# Shaping a minibinder for a Mucor protein

The target is a reverse transcriptase zinc-binding domain-containing protein from the fungus Mucor, possibly just one domain of it. Its binding site spans helices and loops, mixing aromatic and aliphatic side chains with polar ones, including several arginines.

Target sequence: MQSLDTLDVGRHFNNNISKKQWTAFYKNDMHYSARNLWYRMLHQQSPNKLALFQRHLPNLESDHCDLCNEVEDAKHLLISCAHKIDVWNSTFNEFLSYPKNADPRLVYNNIMLLKLERYLIYSYYMQFTIYDFFATIMRMIWRNHFQQLYNYIPFDPSVVCRQIRAELIRLSNLRKL

Starting 66-residue binder: MRLLDRLKASFPNVSKEELEYVAEFFRLFFDEDDEDAQVGFIEFLKAMSKDQLEELVEAIKEFLER

The predicted pose of the binder on its target:
């Protein structure tokens, strides 16, 4: 696993992204809200509990994840929470042809550095891109996370996985045209 | 119905400028057209006292403007 200490953790991931990588990021189709989410993460503007609690939002009693009680930074919100690991593992097993047994804990750094060429999707049935893939996973985790916070709907990994699958199929159909 | 229109209807005594910050905060989490999320978020806001809502708006401004 790549060390966060070598990446100037938490402040300037975007300083390690080339102009060509930024161009590819904006040229790839993806859902607008996923692009906005990804952009905010790249600029360290994620509204996770650690960030929101430090801003004294009156509805937050702590900076800890409601699901597993670890501190909720951006990485925890999207990936390293056990409930989110289940979503990534299941989705990787269904859609990734390479690498086999991909480790979701390494995914955060690759997402934050836009190093996505390492991942190959089964293209047999799907016309969506690797950007669509990661964008869709993050978007559905994001939405379901905040549904439990603001609408008190429990985070259910199996529901999230079904939403991801449905959206990827929809995108594949759109991309055929 | 647009989120800002729902916010104005629910909070007529809060300025439009402040409600625009609240609407932008919502967009961090949910799609603009997610009506179920809009309804839930507004009920969340309605559960707050006036003082709590003012504190929330100020915290949102600080978060979005950093």
């Amino acid at each position: 696993m790549q060390s966060l200490d070598t990446l100037d953790v938490g402040r300037h991931f975007n300083n390690n992204i080339s102009k060509k990588q930024w161009t590819a990021f904006y040229k790839n189709d993806m859902h607008y809200s996923a692009r906005n989410l990804w952009y905010r993460m790249l600029h360290q503007q994620s509204p996770n509990k650690l960030a929101l609690f430090q801003r004294h939002l009156p509805n937050l009693e702590s900076d800890h994840c409601d699901l597993c009680n670890e501190v909720e930074d951006a990485k925890h919100l999207l990936i390293s929470c056990a409930h989110k690991i289940d979503v990534w593992n299941s989705t990787f097993n269904e859609f990734l042809s390479y690498p086999k047994n991909a480790d979701p804990r390494l995914v955060y750094n690759n997402i934050m550095l836009l190093k996505l060429e390492r991942y190959l999707i089964y293209s047999y049935y799907m016309q969506f891109t690797i950007y669509d893939f990661f964008a869709t996973i993050m978007r559905m985790i994001w939405r379901n996370h905040f549904q439990q916070l603001y609408n008190y709907i429990p985070f259910d990994p199996s529901v999230v996985c079904r939403q991801i699958r449905a959206e990827l199929i929809r995108l594949s159909n759109l991309r055929k045209l | 119905m647009r989120l800002l229109d729902r916010l104005k209807a629910s909070f007529p005594n809060v300025s439009k400028e402040e409600l625009e910050y609240v609407a932008e905060f919502f967009r961090l989490f949910f799609d603009e057209d997610d009506e179920d999320a809009q309804v839930g978020f507004i009920e969340f806001l309605k559960a707050m006292s006036k003082d709590q809502l003012e504190e929330l708006v100020e915290a949102i401004k600080e978060f979005l403007e950093r």

Every structure and outcome here is a computed view of the interface, not a laboratory measurement. Each candidate makes replacements in the binder and is compared with the reference, the best design so far.

## The charged edges

What do Asp36→Glu in helix 3 and Arg66→Asn at the binder's tail do?

Result: The pair is predicted to strengthen binding and becomes the reference. Asp36 only grazes target Asn151, whereas the longer Glu36 forms a salt bridge with target Arg143. Arg66 packs against target Gln45 and Arg55, putting two positive charges close together; neutral Asn66 hardly meets either. The new attraction, the relieved repulsion or both may help.

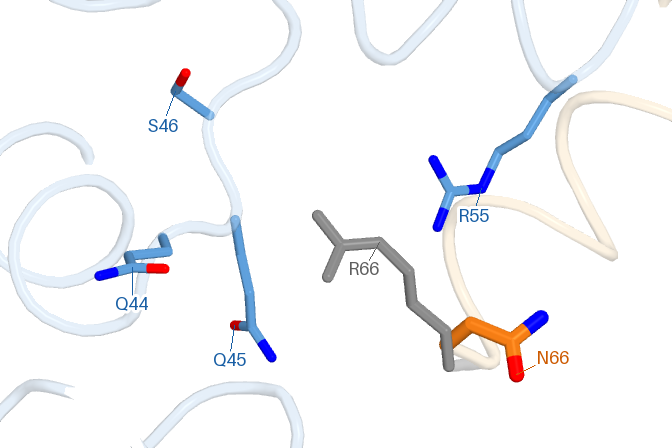
Arg66→Asn near target Gln45 and Arg55, with the old side chain gray, the new one orange and target residues blue. Here and below, any dashes link polar atoms that lie close in one sampled model; the text counts only contacts that most of the models share.

## Helix 2 and the adjoining loop

How do Leu28→Ser and Phe29→Tyr fare together?

Result: Computed binding falls sharply, and no reliable pose emerges. In the reference, Leu28 rests against target Arg40 and Pro47, and Phe29 against target Pro47, Phe146 and Tyr150. Both replacements add polarity to this nonpolar contact, but their effects cannot be separated here.

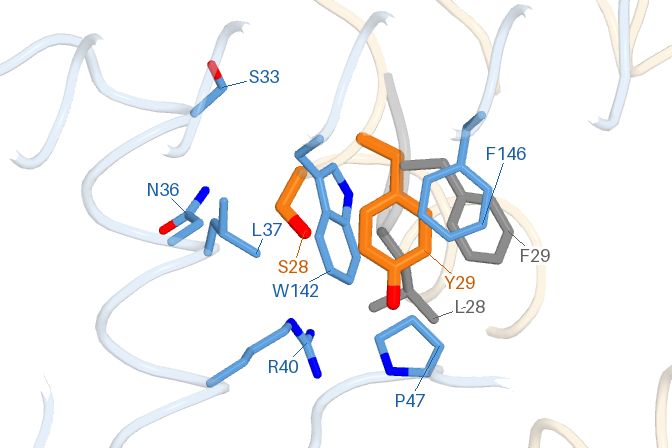
Leu28→Ser and Phe29→Tyr with target Arg40, Pro47, Trp142 and Phe146.

What about Phe29→Leu with Asp34→Ser?

Result: The calculation strongly disfavors them and cannot place the binder with confidence. Leucine stays hydrophobic but lacks the flat ring that meets the target's aromatics, while serine cannot reproduce Asp34's salt bridge to target Arg143.

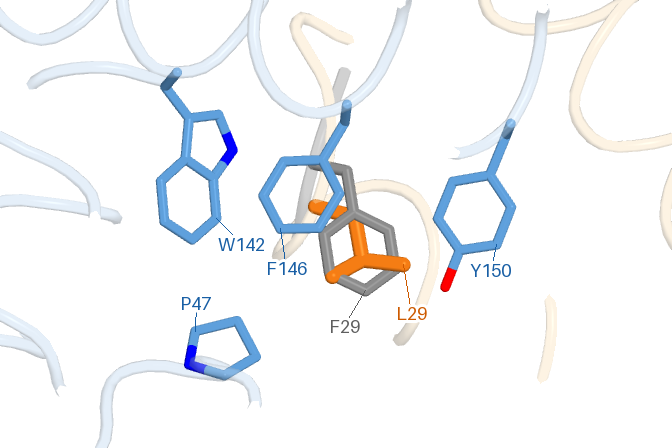
Phe29→Leu beside target Pro47, Phe146 and Tyr150.

What follows from Phe30→Gln, paired with Phe63→Asn in helix 4?

Result: Binding is predicted to weaken greatly, with the pose uncertain. Phe30 lies against target Arg143, Phe146 and Gln147, and Phe63 against target Pro47, Leu52 and Arg55. Smaller, polar amides probably cover these surfaces poorly, though either replacement could dominate.

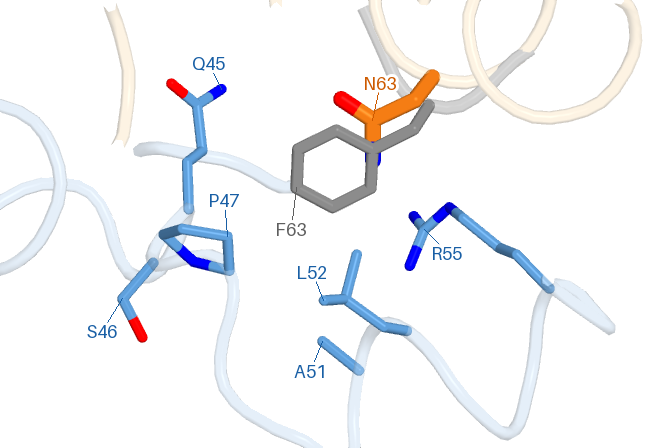
Phe63→Asn, laid onto the earlier design's pose, with target Pro47, Leu52 and Arg55.

How does the complex respond to Phe29→Asp and Glu32→Lys?

Result: They are predicted to destabilize it severely, leaving no dependable pose. Aspartate puts a charge where a ring packed, a likely cost. Glu32 bonds to target Tyr32 through backbone, so the effect of reversing its charge is harder to read.

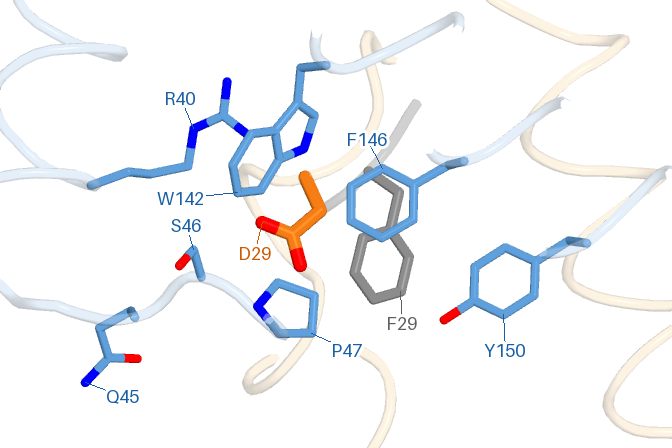
Phe29→Asp among target Pro47, Trp142, Phe146 and Tyr150.

And Phe30→Tyr with Glu36→Trp?

Result: Computed binding drops steeply, and the binder's placement is unresolved. Tyrosine adds a hydroxyl to a packed ring, while bulky tryptophan gives up the salt bridge to target Arg143. Crowding at either position is possible.

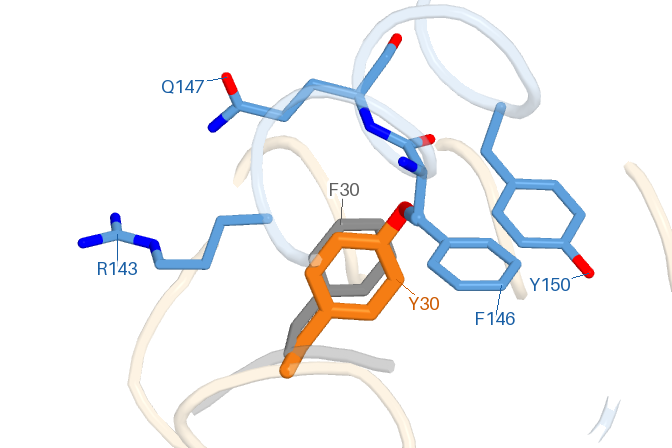
Phe30→Tyr with target Arg143, Phe146 and Gln147.

## Helices 3 and 4 and their neighbors

What does Leu56→Val do alone?

Result: It is predicted to weaken binding, and no trustworthy pose is found. Leu56 touches target Leu57 and Pro58. Valine is shorter and less suited to a helix, so it may fall short of that patch or unsettle helix 4.

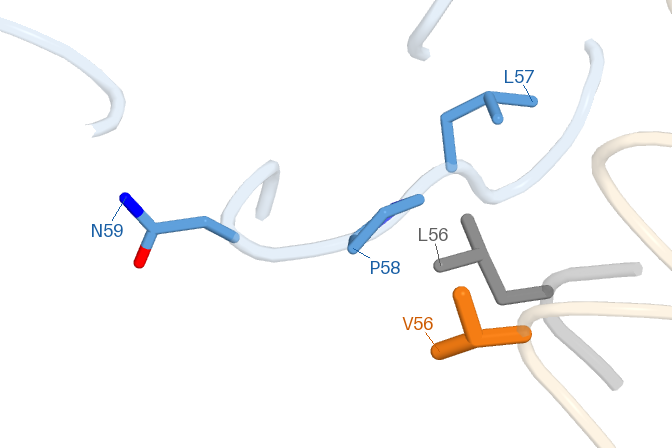
Leu56→Val near target Leu57, Pro58 and Asn59.

What if Leu28→Met accompanies Leu56→Val?

Result: This candidate is disfavored by the calculation, again without a settled pose. Flexible methionine replaces the leucine against target Arg40 and Pro47 but offers no rescue. Val56 alone could account for the decline.

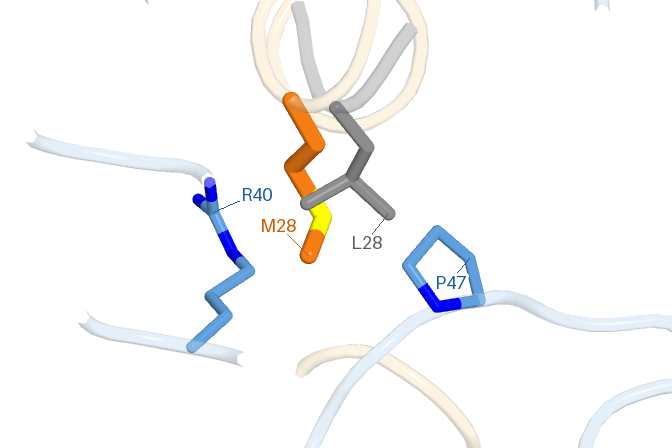
Leu28→Met, laid onto the earlier design's pose, with target Arg40 and Pro47.

Where do Asp34→Glu and Phe41→Met lead?

Result: Computed binding goes far down, with no credible pose. Glutamate keeps the charge that pairs with target Arg143 but changes its reach, and methionine removes a ring from target Tyr150. Shape may matter even when the general chemistry is preserved.

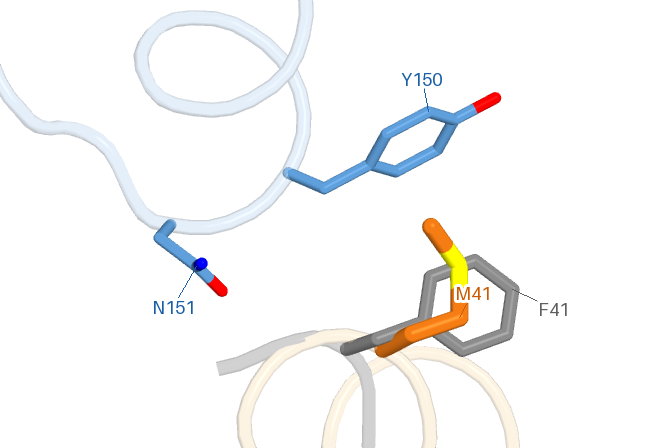
Phe41→Met beside target Tyr150 and Asn151.

What happens with Phe44→Tyr and Met48→Tyr?

Result: They are predicted to stabilize the complex, and both enter the reference. Tyr44 keeps the contact with target Tyr150 but leaves target Asn59. Where Met48 only brushed target Pro58 and Asn59, Tyr48 packs against both and hydrogen-bonds to the proline's backbone. Binder Gln52 also gains a hydrogen bond to target Asn59. These gains plausibly outweigh binder Phe41's lost backbone bond to target Asn151.

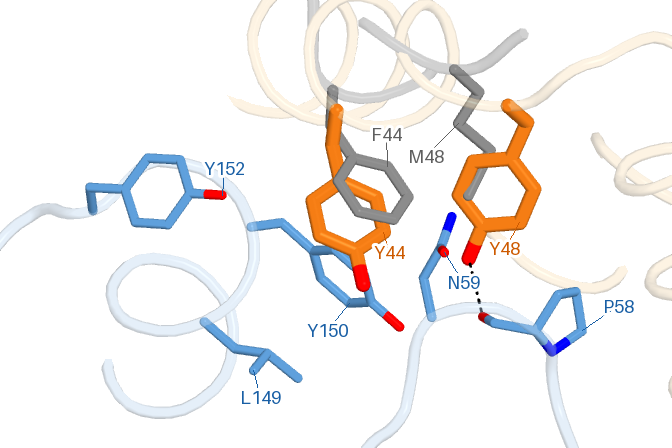
Phe44→Tyr and Met48→Tyr with target Pro58, Asn59 and Tyr150.

How do Glu32→Asp and Leu56→Val fare on this reference?

Result: The calculation disfavors them heavily. Either acid at position 32 barely reaches target Tyr32, but Val56 loses hold of target Leu57 and Pro58. The hydrogen bonds from binder Tyr48 and Gln52 disappear too, suggesting that Leu56 helps seat this region.

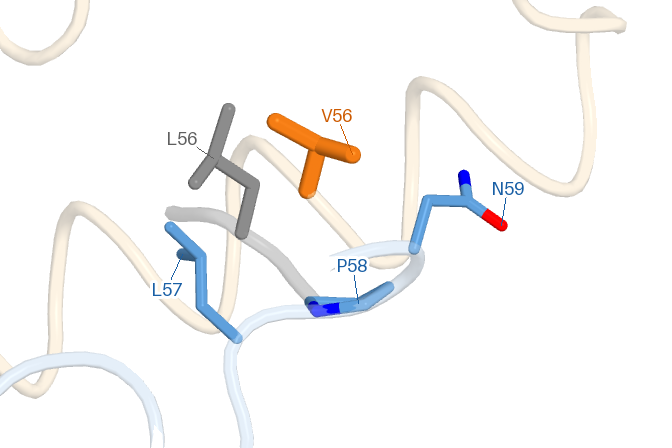
Leu56→Val alongside target Leu57, Pro58 and Asn59.

What is the effect of Leu28→Glu with Gln38→Arg?

Result: Predicted binding is much weaker, and the pose is in doubt. Glutamate might seem suited to target Arg40, but it sacrifices leucine's nonpolar contact there and at target Pro47. Gln38 has no stable target partner, so contacts say little about its replacement.

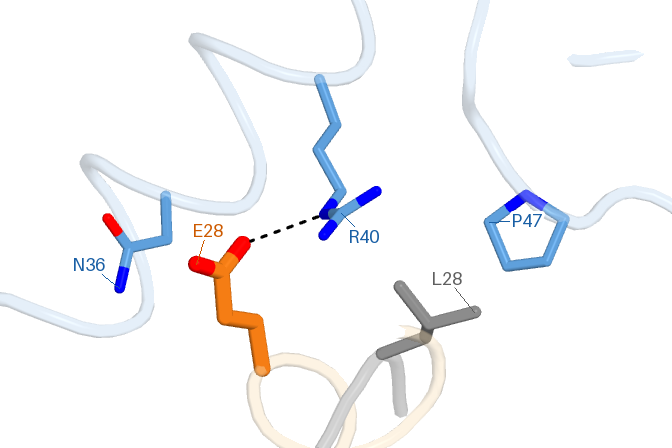
Leu28→Glu near target Asn36, Arg40 and Pro47.

What do Ala37→Leu and Glu62→Asp bring?

Result: Computed binding goes up, and both are carried forward. Ala37 scarcely reaches target Gln147, while Leu37 fills space against target Phe146, Gln147 and Tyr150. Asp62 turns a glancing contact with target Arg55 into a salt bridge. The pose also shifts: binder Phe29 gains target Arg40 and Trp142, binder Leu28 leaves Arg40, and binder Phe25 moves from target Leu52 and Leu57 to Pro47.

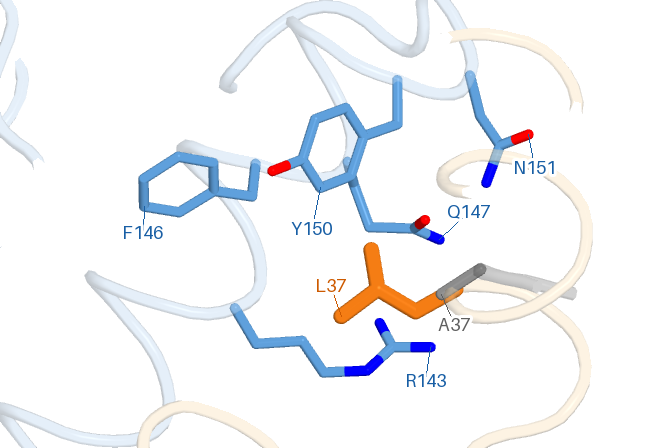
Ala37→Leu with target Phe146, Gln147 and Tyr150.

## Around target Arg40

What does Phe29→Tyr do by itself?

Result: It is favored by the calculation and joins the reference. The ring gives up packing with target Leu37 and Trp142 but stays against target Arg40 and Pro47. New hydrogen bonds reach target Arg40 and the backbone of target Gln45, so the hydroxyl apparently finds partners. Its earlier poor showing may reflect the accompanying Ser28 or the different starting pose.

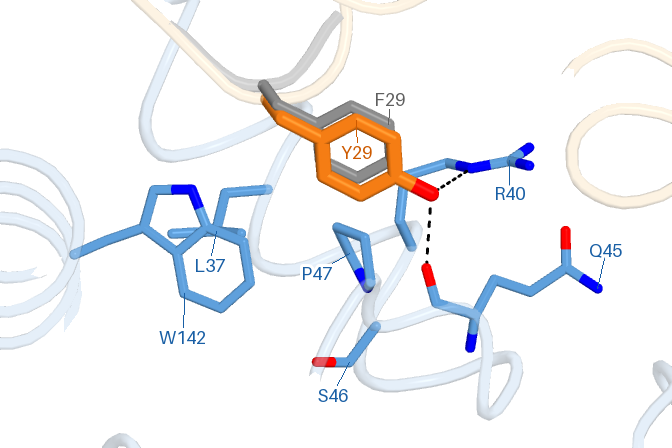
Phe29→Tyr with target Arg40, Gln45, Pro47 and Trp142.

How about Arg27→Pro and Leu28→Val?

Result: They are predicted to destabilize the complex. Val28 contacts target Asn36 and Arg40 more closely than Leu28 does, but Pro27 loses a faint contact with Asn36, and binder Tyr29 loses its hydrogen bond to Arg40. Proline cannot donate a backbone hydrogen bond and may distort helix 2.

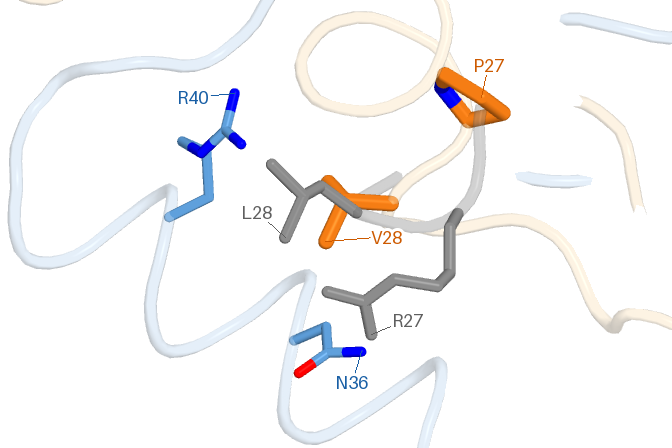
Arg27→Pro and Leu28→Val near target Asn36 and Arg40.

## The rim of the interface

What comes of Ala59→Ile and Glu65→Arg?

Result: Binding is predicted to strengthen, making this the reference. Ala59 hardly reaches target Leu57, whereas Ile59 packs against it and target Arg55. Binder Phe63 also gains contact with target Leu52. Position 65 makes no lasting contact either way, so isoleucine is the likelier contributor, though it is not tested alone.

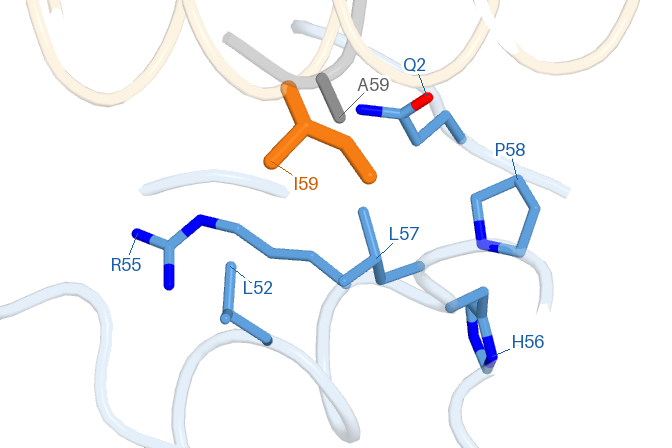
Ala59→Ile with target Leu52, Arg55 and Leu57.

What do Glu55→Phe and Asn66→Lys change?

Result: Computed binding stays about level, so the reference stands. Phe55 keeps the contact with target Pro58 and adds target His56, but binder Gln52 loses its bond to target Asn59, perhaps offsetting the gain. Lys66, like Asn66, only skims target Gln45.

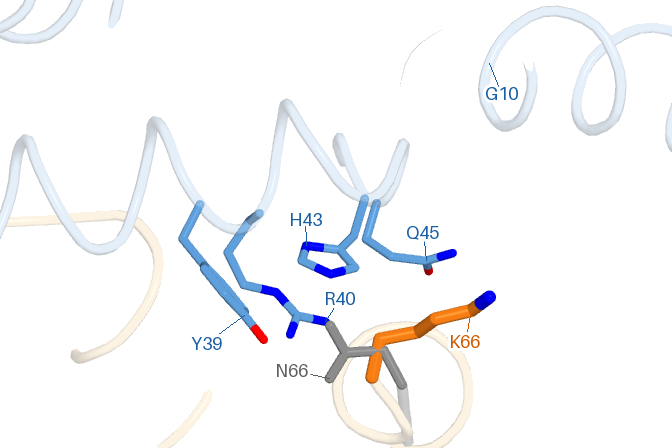
Asn66→Lys near target Arg40 and Gln45.

And what of Glu36→Phe with Glu58→Asp?

Result: Predicted binding is essentially unchanged, and neither is kept. Phe36 trades the salt bridge to target Arg143 and hydrogen bond to target Gln147 for packing on target Gln147, Asn151 and Ile153. Neither acid at position 58 holds a target contact. Polar and nonpolar solutions seem comparable at position 36.

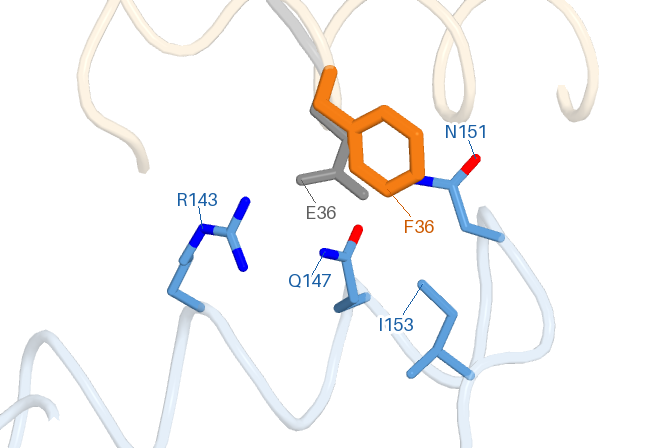
Glu36→Phe with target Arg143, Gln147, Asn151 and Ile153.

## What this target wants

The best design is the reference established by Ala59→Ile and Glu65→Arg. It also carries Phe29→Tyr, Asp36→Glu, Ala37→Leu, Phe44→Tyr, Met48→Tyr, Glu62→Asp and Arg66→Asn. Its predicted binding is far stronger than the starting design's, and its interface is modelled with confidence.

Best design: MRLLDRLKASFPNVSKEELEYVAEFFRLYFDEDDEELQVGFIEYLKAYSKDQLEELVEIIKDFLRN

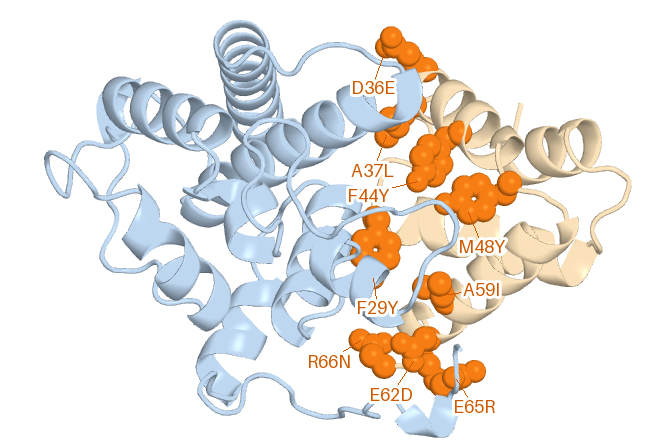
The final complex, with the target pale blue, the binder pale orange and side chains that differ from the start as orange spheres.

The predictions favor covering two nonpolar regions. Binder Phe30, Leu37, Phe41 and Tyr44 gather around target Tyr150 and its neighbors, including Phe146. Binder Phe25, Ile59 and Phe63 cover target Pro47, Leu52 and Leu57. Tyrosines suit binder positions 29 and 48, where a ring can both pack and hydrogen-bond, near target Arg40 and Pro58 respectively.

At the edges, the calculations favor acids facing arginines: binder Asp34 and Glu36 with target Arg143, and binder Asp62 with target Arg55. Position 36 also appears to accept phenylalanine.

The clearest replacement to avoid is Leu56→Val, disfavored even alone. Evidence from paired replacements also argues against removing the rings at binder positions 29, 30, 41 and 63, altering Asp34, making Leu28 polar or putting proline in helix 2.